Student: How can a nanobody grip a largely helical surface where acidic side chains, which favour water, sit among hydrophobic ones? The target is a DUF2513 domain-containing protein.

Target sequence: MKRDMKLVFDVLVFIESTVTDCGPARIEILQELCTKRGVWDNSEAEDALVEEIMYQLHLLETGGLVVKTEMEPVGDQPDDIFYQLTWSGHDQLDSMRKVHSFT

Starting nanobody: QVQLQESGGGLVQAGGSLRLSCAASGFTDRTAIMGWYRQAPGKEREFVAWISWSGRTYYADSVKGRFTISRDNAKNTVYLQMNSLKPEDTAVYYCARATLDDGKLKKYWGQGTQVTVSS

The predicted pose of the binder on its target:
């Protein structure tokens, strides 16, 4: 898998648009991006896209563009993972918007 | 045993309103995403709206401003308020609940409820 700037852009836009204390949950990011691309029916295409998005989230974290917050499970729910933009994440998104406004 | 049970469908004239309900049982309310999809005769199922446990919403462009998704966590129920209905909104409406299970975005579907909008 490799860095995908179209997916990265969509991820950063969605995180910015979410007004919560910890940012959007990983599942919200996955649901949103899969929905926008028309892949939502438990298909192999959905599974592949989910894997690609999770890879972009990993790269964004290691690159310092997002901060991941893990919360302890409550009840039978799996671990919760949330993402927020860093200052550099905002800068990157702003820069990408200037380029994309001409395409 | 997990279940999603839709209700509130029916026949309505164009310009009218309907409120769909989806009751979930056997699920927990934490981090689950609930949504509505619809399928018109001879067409592929399409996305309508989703809502997270925290109340964040997202809508298909074709329903923005006319449909409102909401959630009552105490009743474990999701609603779709459909206003200004058009004949093009005629479809079977399906409730869906999404979870992240073993690195996969898994969806559970309801049985569907028919909405028919006459001109």
């Amino acid at each position: 898998m490799k860095r995908d700037m179209k997916l990265v852009f969509d991820v950063l836009v969605f995180i910015e648009s979410t007004v919560t204390d910890c940012g959007p949950a990983r599942i919200e990011i996955l649901q949103e991006l899969c929905t926008k691309r028309g892949v939502w029916d438990n298909s192999e295409a959905e599974d592949a896209l989910v894997e690609e998005i999770m890879y972009q989230l990993h790269l964004l974290e290691t690159g310092g563009l997002v901060v991941k917050t893990e919360m302890e499970p409550v009840g039978d729910q799996p671990d919760d993972i949330f993402y927020q933009l860093t200052w550099s994440g905002h800068d990157q998104l702003d820069s990408m918007r200037k380029v994309h406004s001409f395409t | 045993q997990v279940q999603l049970q839709e209700s509130g469908g029916g026949l309505v004239q164009a310009g009218g309103s309907l409120r769909l309900s989806c009751a979930a049982s056997g699920f927990t309310d934490r981090t689950a995403i609930m949504g509505w999809y619809r399928q018109a005769p001879g067409k592929e199922r399409e996305f309508v709206a989703w809502i997270s446990w925290s109340g964040r919403t997202y809508y298909a462009d074709s329903v923005k401003g006319r449909f409102t998704i909401s959630r009552d966590n105490a009743k474990n129920t999701v609603y779709l308020q459909m206003n200004s209905l058009k004949p093009e909104d005629t479809a079977v409406y399906y409730c869906a609940r999404a979870t992240l299970d073993d690195g996969k975005l898994k969806k559970y579907w309801g049985q569907g409820t028919q909405v028919t909008v006459s001109s």

Tutor: It has to cover the hydrophobic groups while leaving the charged ones water or a polar partner. Nothing here is assayed: every structure and effect on binding is a model's prediction. Residues are numbered sequentially along each chain, without an antibody scheme, and all edits are in the binder.

Student: Are tryptophan in place of Arg30, phenylalanine in place of Trp50 and arginine in place of Trp53 expected to enhance or reduce affinity?

Tutor: They are expected to reduce it, so the starting nanobody remains the parent sequence, on which the next step builds. In CDR1, position 30 loses its salt bridge to target Asp80. In CDR2, the smaller Phe50 keeps target Gln31 but loses Glu32, while position 53 still meets target Phe82. Either loss could contribute.

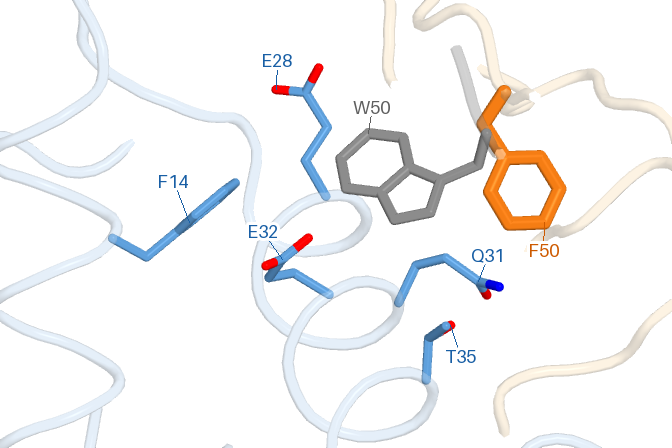
Phenylalanine in place of Trp50, near target Gln31 and Glu32, with the old side chain gray, the new one orange and target residues blue. Dashes in these pictures mark polar contacts in a single prediction; the discussion ignores those that don't recur across predictions.

Student: How would you categorise phenylalanine in place of Gly103, isoleucine in place of Leu105 and threonine in place of Lys107?

Tutor: As about affinity-neutral in the model, so the parent sequence stays. In CDR3, Phe103 settles against target Met54, and Ile105 trades target Ile27 and Gln31 for Glu46 and Val50. Thr107 gives up a salt bridge to target Glu46 and contact with Trp40. Gains and losses may cancel.

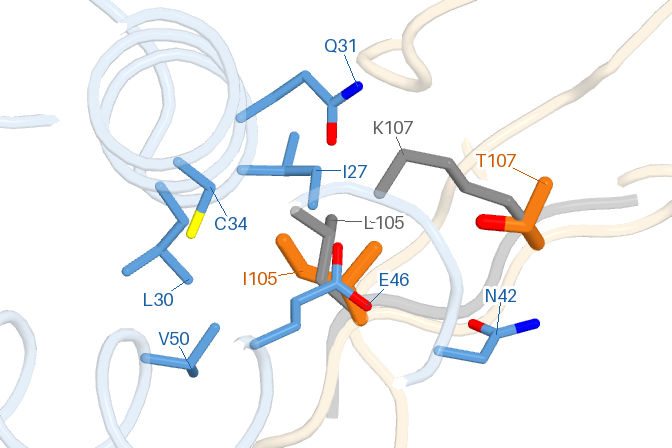
Isoleucine in place of Leu105 and threonine in place of Lys107, near target Leu30, Asn42 and Glu46.

Student: Could threonine in place of Ala98 boost binding?

Tutor: Yes, it is predicted to, and Thr98 joins the parent sequence. Threonine adds a hydroxyl and a branch to CDR3, yet like alanine it only grazes target Ile27 and Gln31. Binder Leu100 even loses target Arg26, so the contacts do not explain the gain.

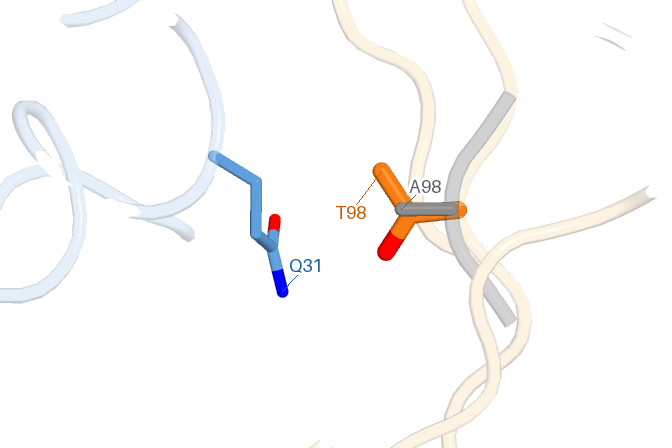
Threonine in place of Ala98, near target Gln31.

Student: Characterise the effect of asparagine in place of Arg30, isoleucine in place of Tyr58 and phenylalanine in place of Leu105.

Tutor: Neutral: predicted binding hardly moves, and none is kept. Neither residue at 30 makes a lasting contact here. In CDR2, Ile58 loses the tyrosine's contact with target Phe14. Phe105 covers much the same patch as leucine, including target Leu30, Cys34 and Val50, which suggests room for a ring.

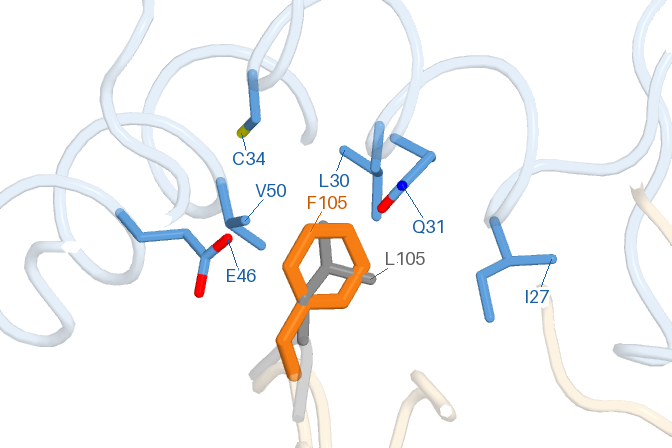
Phenylalanine in place of Leu105, near target Leu30, Cys34 and Val50.

Student: What is the verdict on leucine in place of Trp53, histidine in place of Arg56 and isoleucine in place of Leu100: tighter, looser or the same?

Tutor: About the same, by prediction, so the parent sequence stands. Neither residue at 53 holds the target steadily. His56 exchanges a hydrogen bond to target Thr18 for packing against Phe14, and Ile100 keeps target Ile27 while swapping Leu30 for Arg26. These look like even trades.

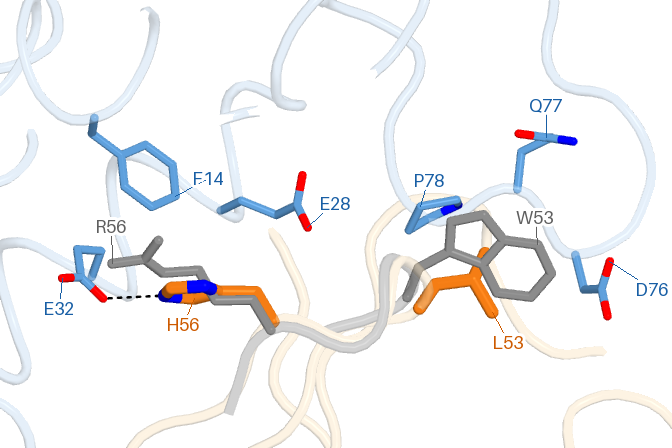
Histidine in place of Arg56 and leucine in place of Trp53, near target Phe14 and Gln77, with the old binder laid onto the new pose.

Student: Is binding lower or higher with phenylalanine in place of Ile33?

Tutor: Lower in the model, and Ile33 stays. This CDR1 isoleucine rests against Ile27, Glu28 and Gln31 on a target helix, and phenylalanine loses the last of these. A broad, flat ring probably fits less well than the compact, branched chain.

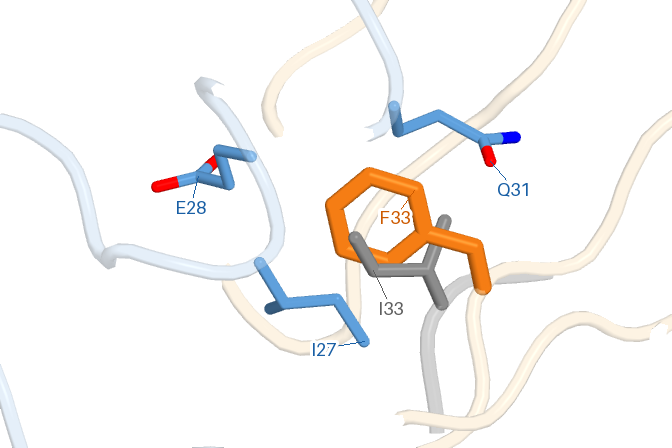
Phenylalanine in place of Ile33, near target Ile27, Glu28 and Gln31.

Student: Should proline in place of Thr31, phenylalanine in place of Ile33 and arginine in place of Thr98 enhance or reduce affinity?

Tutor: They are expected to reduce it greatly, and are dropped. Pro31 leaves target Gln77 and Pro78 for Ala25, and Phe33 loses target Ile27. Arg98 forms a salt bridge with target Glu46, but the binder shifts, shedding contacts with target Thr35, Trp40 and Asp47. Added bulk may disturb the fit, though no single edit can be blamed.

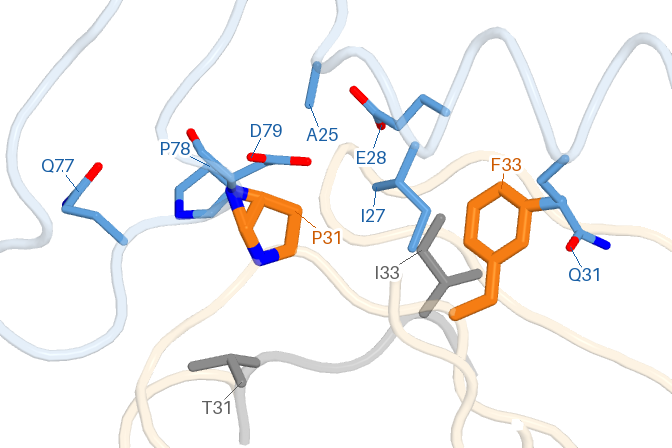
Phenylalanine in place of Ile33 and proline in place of Thr31, near target Ala25, Ile27 and Pro78.

Student: Which category fits arginine in place of Lys104?

Tutor: About affinity-neutral, as computed, so the parent sequence is unchanged. Both CDR3 side chains lie against target Asp47, and arginine adds a salt bridge. The cost of taking water from the charges may offset their attraction.

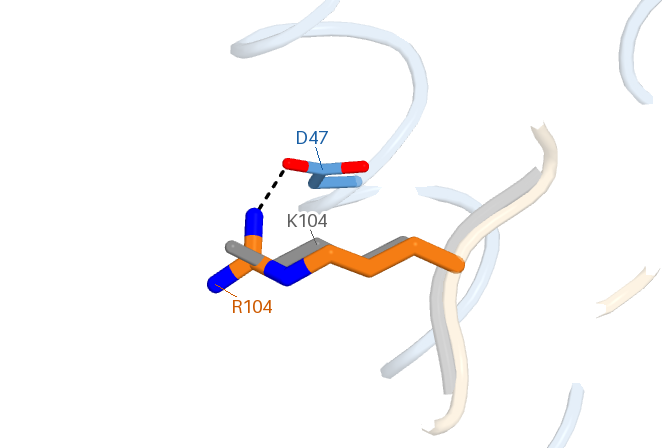
Arginine in place of Lys104, near target Asp47.

Student: Could tyrosine in place of Lys106 strengthen binding?

Tutor: No, predicted binding stays about level, and Lys106 remains. The lysine only brushes target Asn42, and tyrosine finds no lasting partner, so this CDR3 position seems peripheral.

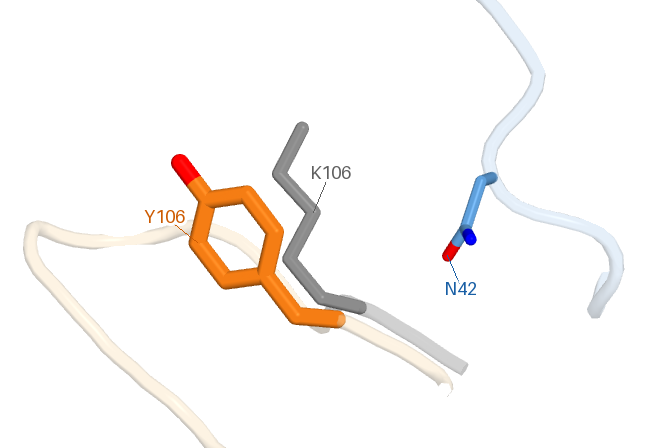
Tyrosine in place of Lys106, near target Asn42.

Student: How would you characterise isoleucine in place of Arg56, asparagine in place of Tyr58 and arginine in place of Lys104?

Tutor: Favourable: modelled binding improves, and all three enter the parent sequence. Ile56 gives up a hydrogen bond to target Thr18 but lies against Phe14, Thr18 and Glu28. Asn58 leaves target Phe14 and hydrogen-bonds to Glu32, while Arg104 bridges to target Asp47. Since Arg104 alone changes little, the CDR2 pair plausibly helps, matching a hydrocarbon to the ring and an amide to the acid.

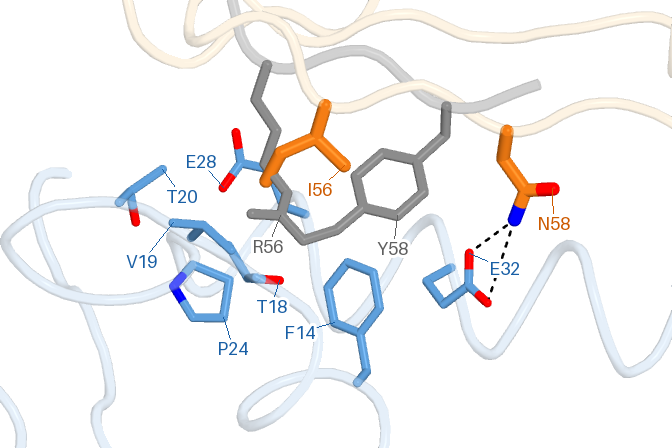
Isoleucine in place of Arg56 and asparagine in place of Tyr58, near target Phe14, Thr18 and Glu32.

Student: Give a verdict on glutamine in place of Ile33, lysine in place of Trp50 and tyrosine in place of Thr98.

Tutor: Much looser, by prediction, and none is kept. Gln33 loses target Ile27 and Glu28, Lys50 leaves target Gln31 and Glu32, and Tyr98 reaches target Trp40. The binder moves, and its framework residues Tyr37 and Arg45 lose that tryptophan. The central fit appears disrupted, despite new hydrogen bonds.

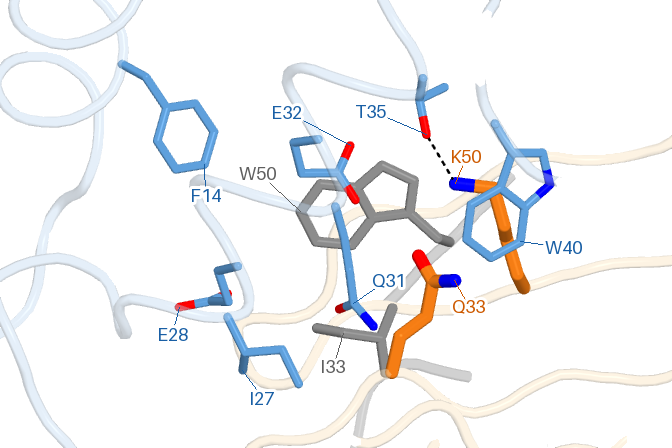
Lysine in place of Trp50 and glutamine in place of Ile33, near target Gln31, Thr35 and Trp40.

Student: Is binding lower or higher with tyrosine in place of Ile33, aspartate in place of Leu100 and phenylalanine in place of Leu105?

Tutor: Far lower in the model, so the parent sequence holds. Tyr33 hydrogen-bonds to target Gln31 but loses Glu28. Asp100 pairs with target Arg26, yet loses Leu30 and puts a charge beside Ile27. Phe105 keeps the leucine's contacts and seems tolerated in an earlier step, so the other two are likelier causes.

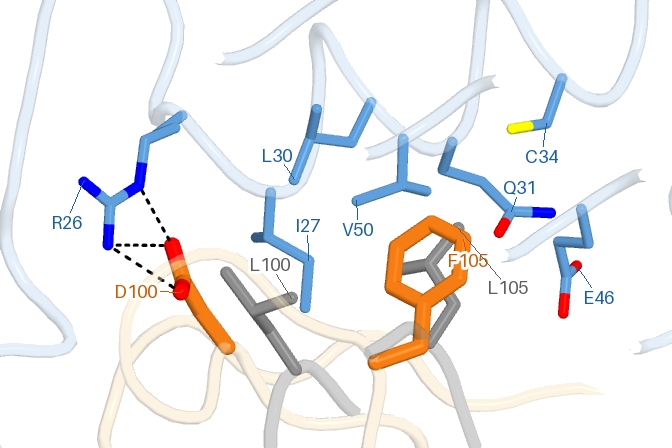
Phenylalanine in place of Leu105 and aspartate in place of Leu100, near target Arg26, Ile27 and Leu30.

Student: Are serine in place of Asp29, valine in place of Thr99 and lysine in place of Arg104 expected to enhance or reduce affinity?

Tutor: They are expected to do neither, and are set aside. Before and after, positions 29 and 99 merely skim target Gln77 and Ile27, respectively. Lys104 retains the salt bridge to target Asp47, so either positive residue seems to serve.

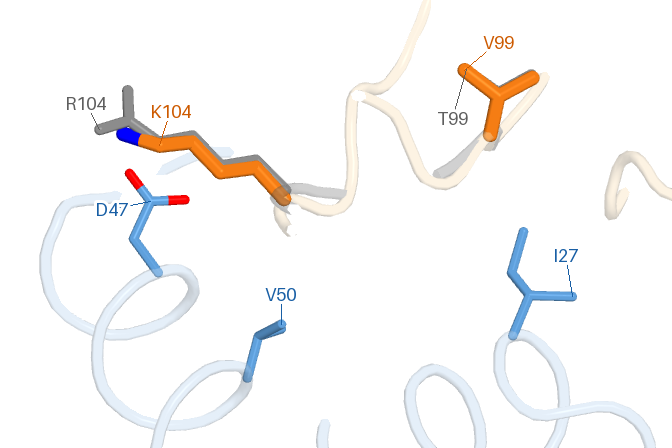
Lysine in place of Arg104 and valine in place of Thr99, near target Asp47 and Ile27.

Student: Categorise asparagine in place of Asp29, arginine in place of Ile56 and tyrosine in place of Asn58.

Tutor: Affinity-reducing, as computed, so they are dropped. Asn29 loses only a faint touch on target Gln77. Arg56 gains a salt bridge to target Glu28 but leaves Phe14, while Tyr58 rests on target Phe14 and Glu32 without the hydrogen bond. This return to the starting residues supports the inference that the CDR2 pair matters.

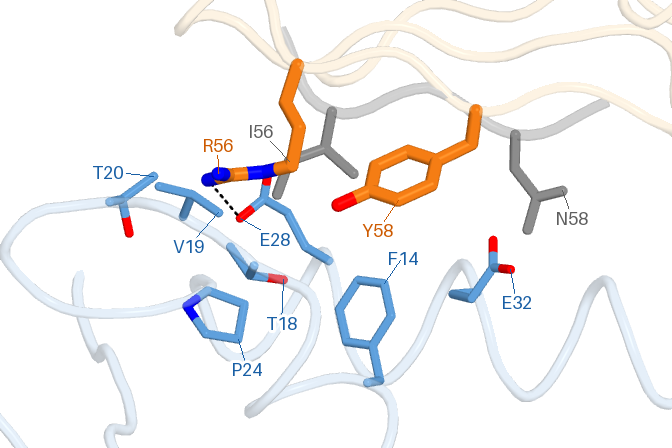
Arginine in place of Ile56 and tyrosine in place of Asn58, near target Phe14, Glu28 and Glu32.

Student: Could tyrosine in place of Trp53, serine in place of Asn58 and arginine in place of Lys107 boost binding?

Tutor: Yes, the model says so, and all three join the parent sequence. Ser58 keeps the hydrogen bond to target Glu32 and adds one to Lys36. Arg107 retains the salt bridge to target Glu46, and also lies against Trp40 and hydrogen-bonds to its backbone and to Gln31. Position 53 stays unengaged, so the wider polar network is the likelier explanation.

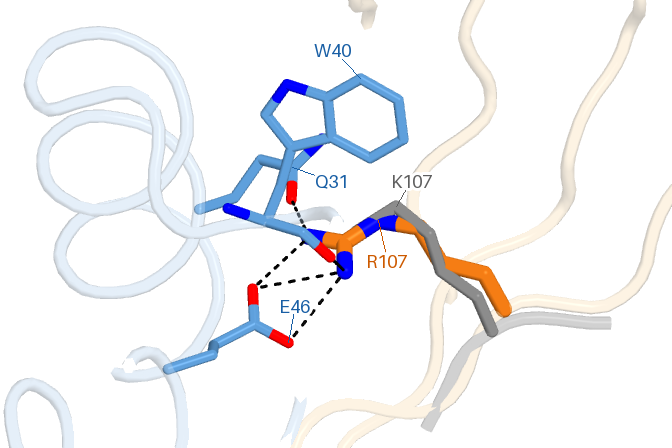
Arginine in place of Lys107, near target Gln31, Trp40 and Glu46.

Student: Characterise the effect of glutamine in place of Ile33, tyrosine in place of Thr98 and leucine in place of Thr99.

Tutor: Strongly unfavourable for predicted binding, so none is kept. Gln33 again loses target Ile27 and Glu28. Tyr98 hydrogen-bonds to target Gln31 while binder Arg107 loses that partner, which suggests competition. Leu99 reaches target Gln77 and Pro78, apparently without compensating.

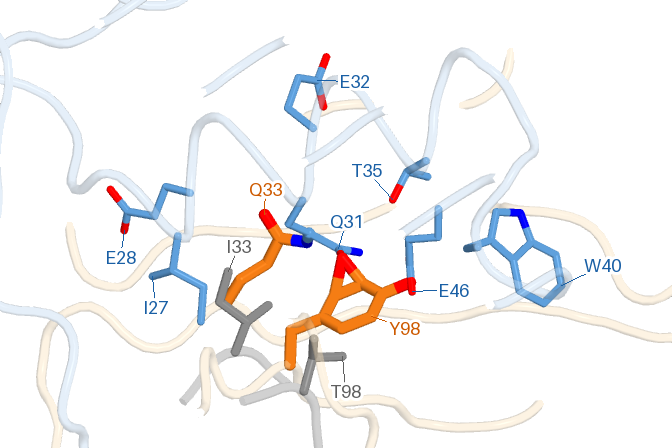
Glutamine in place of Ile33 and tyrosine in place of Thr98, near target Ile27, Glu28 and Gln31.

Student: Does glycine in place of Leu105 make binding tighter, looser or the same?

Tutor: Looser, by prediction, and Leu105 stays. Leucine covers target Ile27, Leu30, Cys34, Glu46 and Val50, and glycine holds none of them. Uncovering this largely hydrophobic patch is the probable cost, perhaps along with a floppier loop.

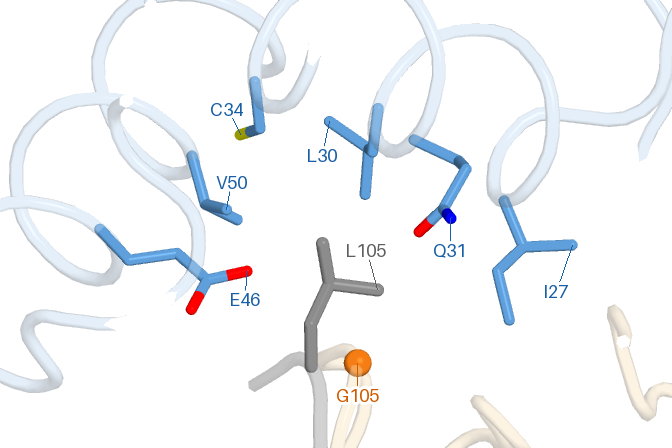
Glycine in place of Leu105, near target Leu30, Cys34 and Val50.

Student: Which design comes out best overall?

Tutor: The present parent sequence, predicted to be far better than the start. It has acquired Tyr53, Ile56, Ser58, Thr98, Arg104 and Arg107, and the model is confident of its interface.

Final nanobody: QVQLQESGGGLVQAGGSLRLSCAASGFTDRTAIMGWYRQAPGKEREFVAWISYSGITSYADSVKGRFTISRDNAKNTVYLQMNSLKPEDTAVYYCARTTLDDGRLKRYWGQGTQVTVSS

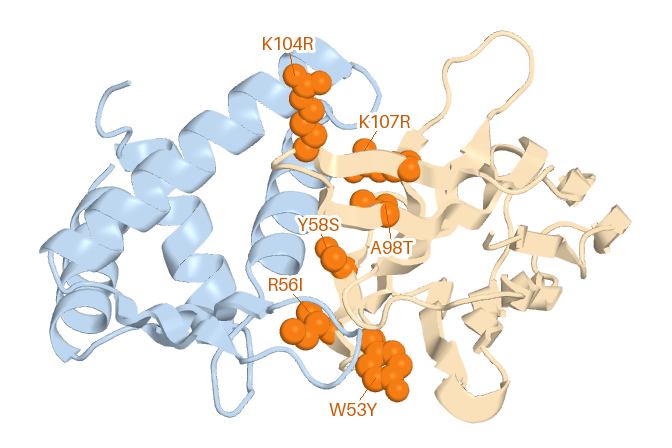
The whole final complex, with the target pale blue, the binder pale orange and side chains that differ from the start as orange spheres.

Student: So what does this target want from a binder?

Tutor: The predictions favour hydrophobic cover for the target helix around Ile27 and Gln31, supplied by binder Ile33, Trp50, Leu100 and Leu105, while framework Tyr37, Arg45, Phe47 and Trp109 gather around target Trp40. They also favour threonine at 98, a branched hydrocarbon at 56 against target Phe14, a small polar residue at 58 for target Glu32, and arginine at 107 linking target Gln31, Trp40 and Glu46, though those last three are supported only by combined edits.

They disfavour a ring at 33 and glycine at 105. Combinations with glutamine at 33, bulk at 98, aspartate at 100 or a replacement for Trp50 also fare poorly. Acidic as this site is, an extra salt bridge does not by itself improve predicted binding, so preserving the close packing comes first.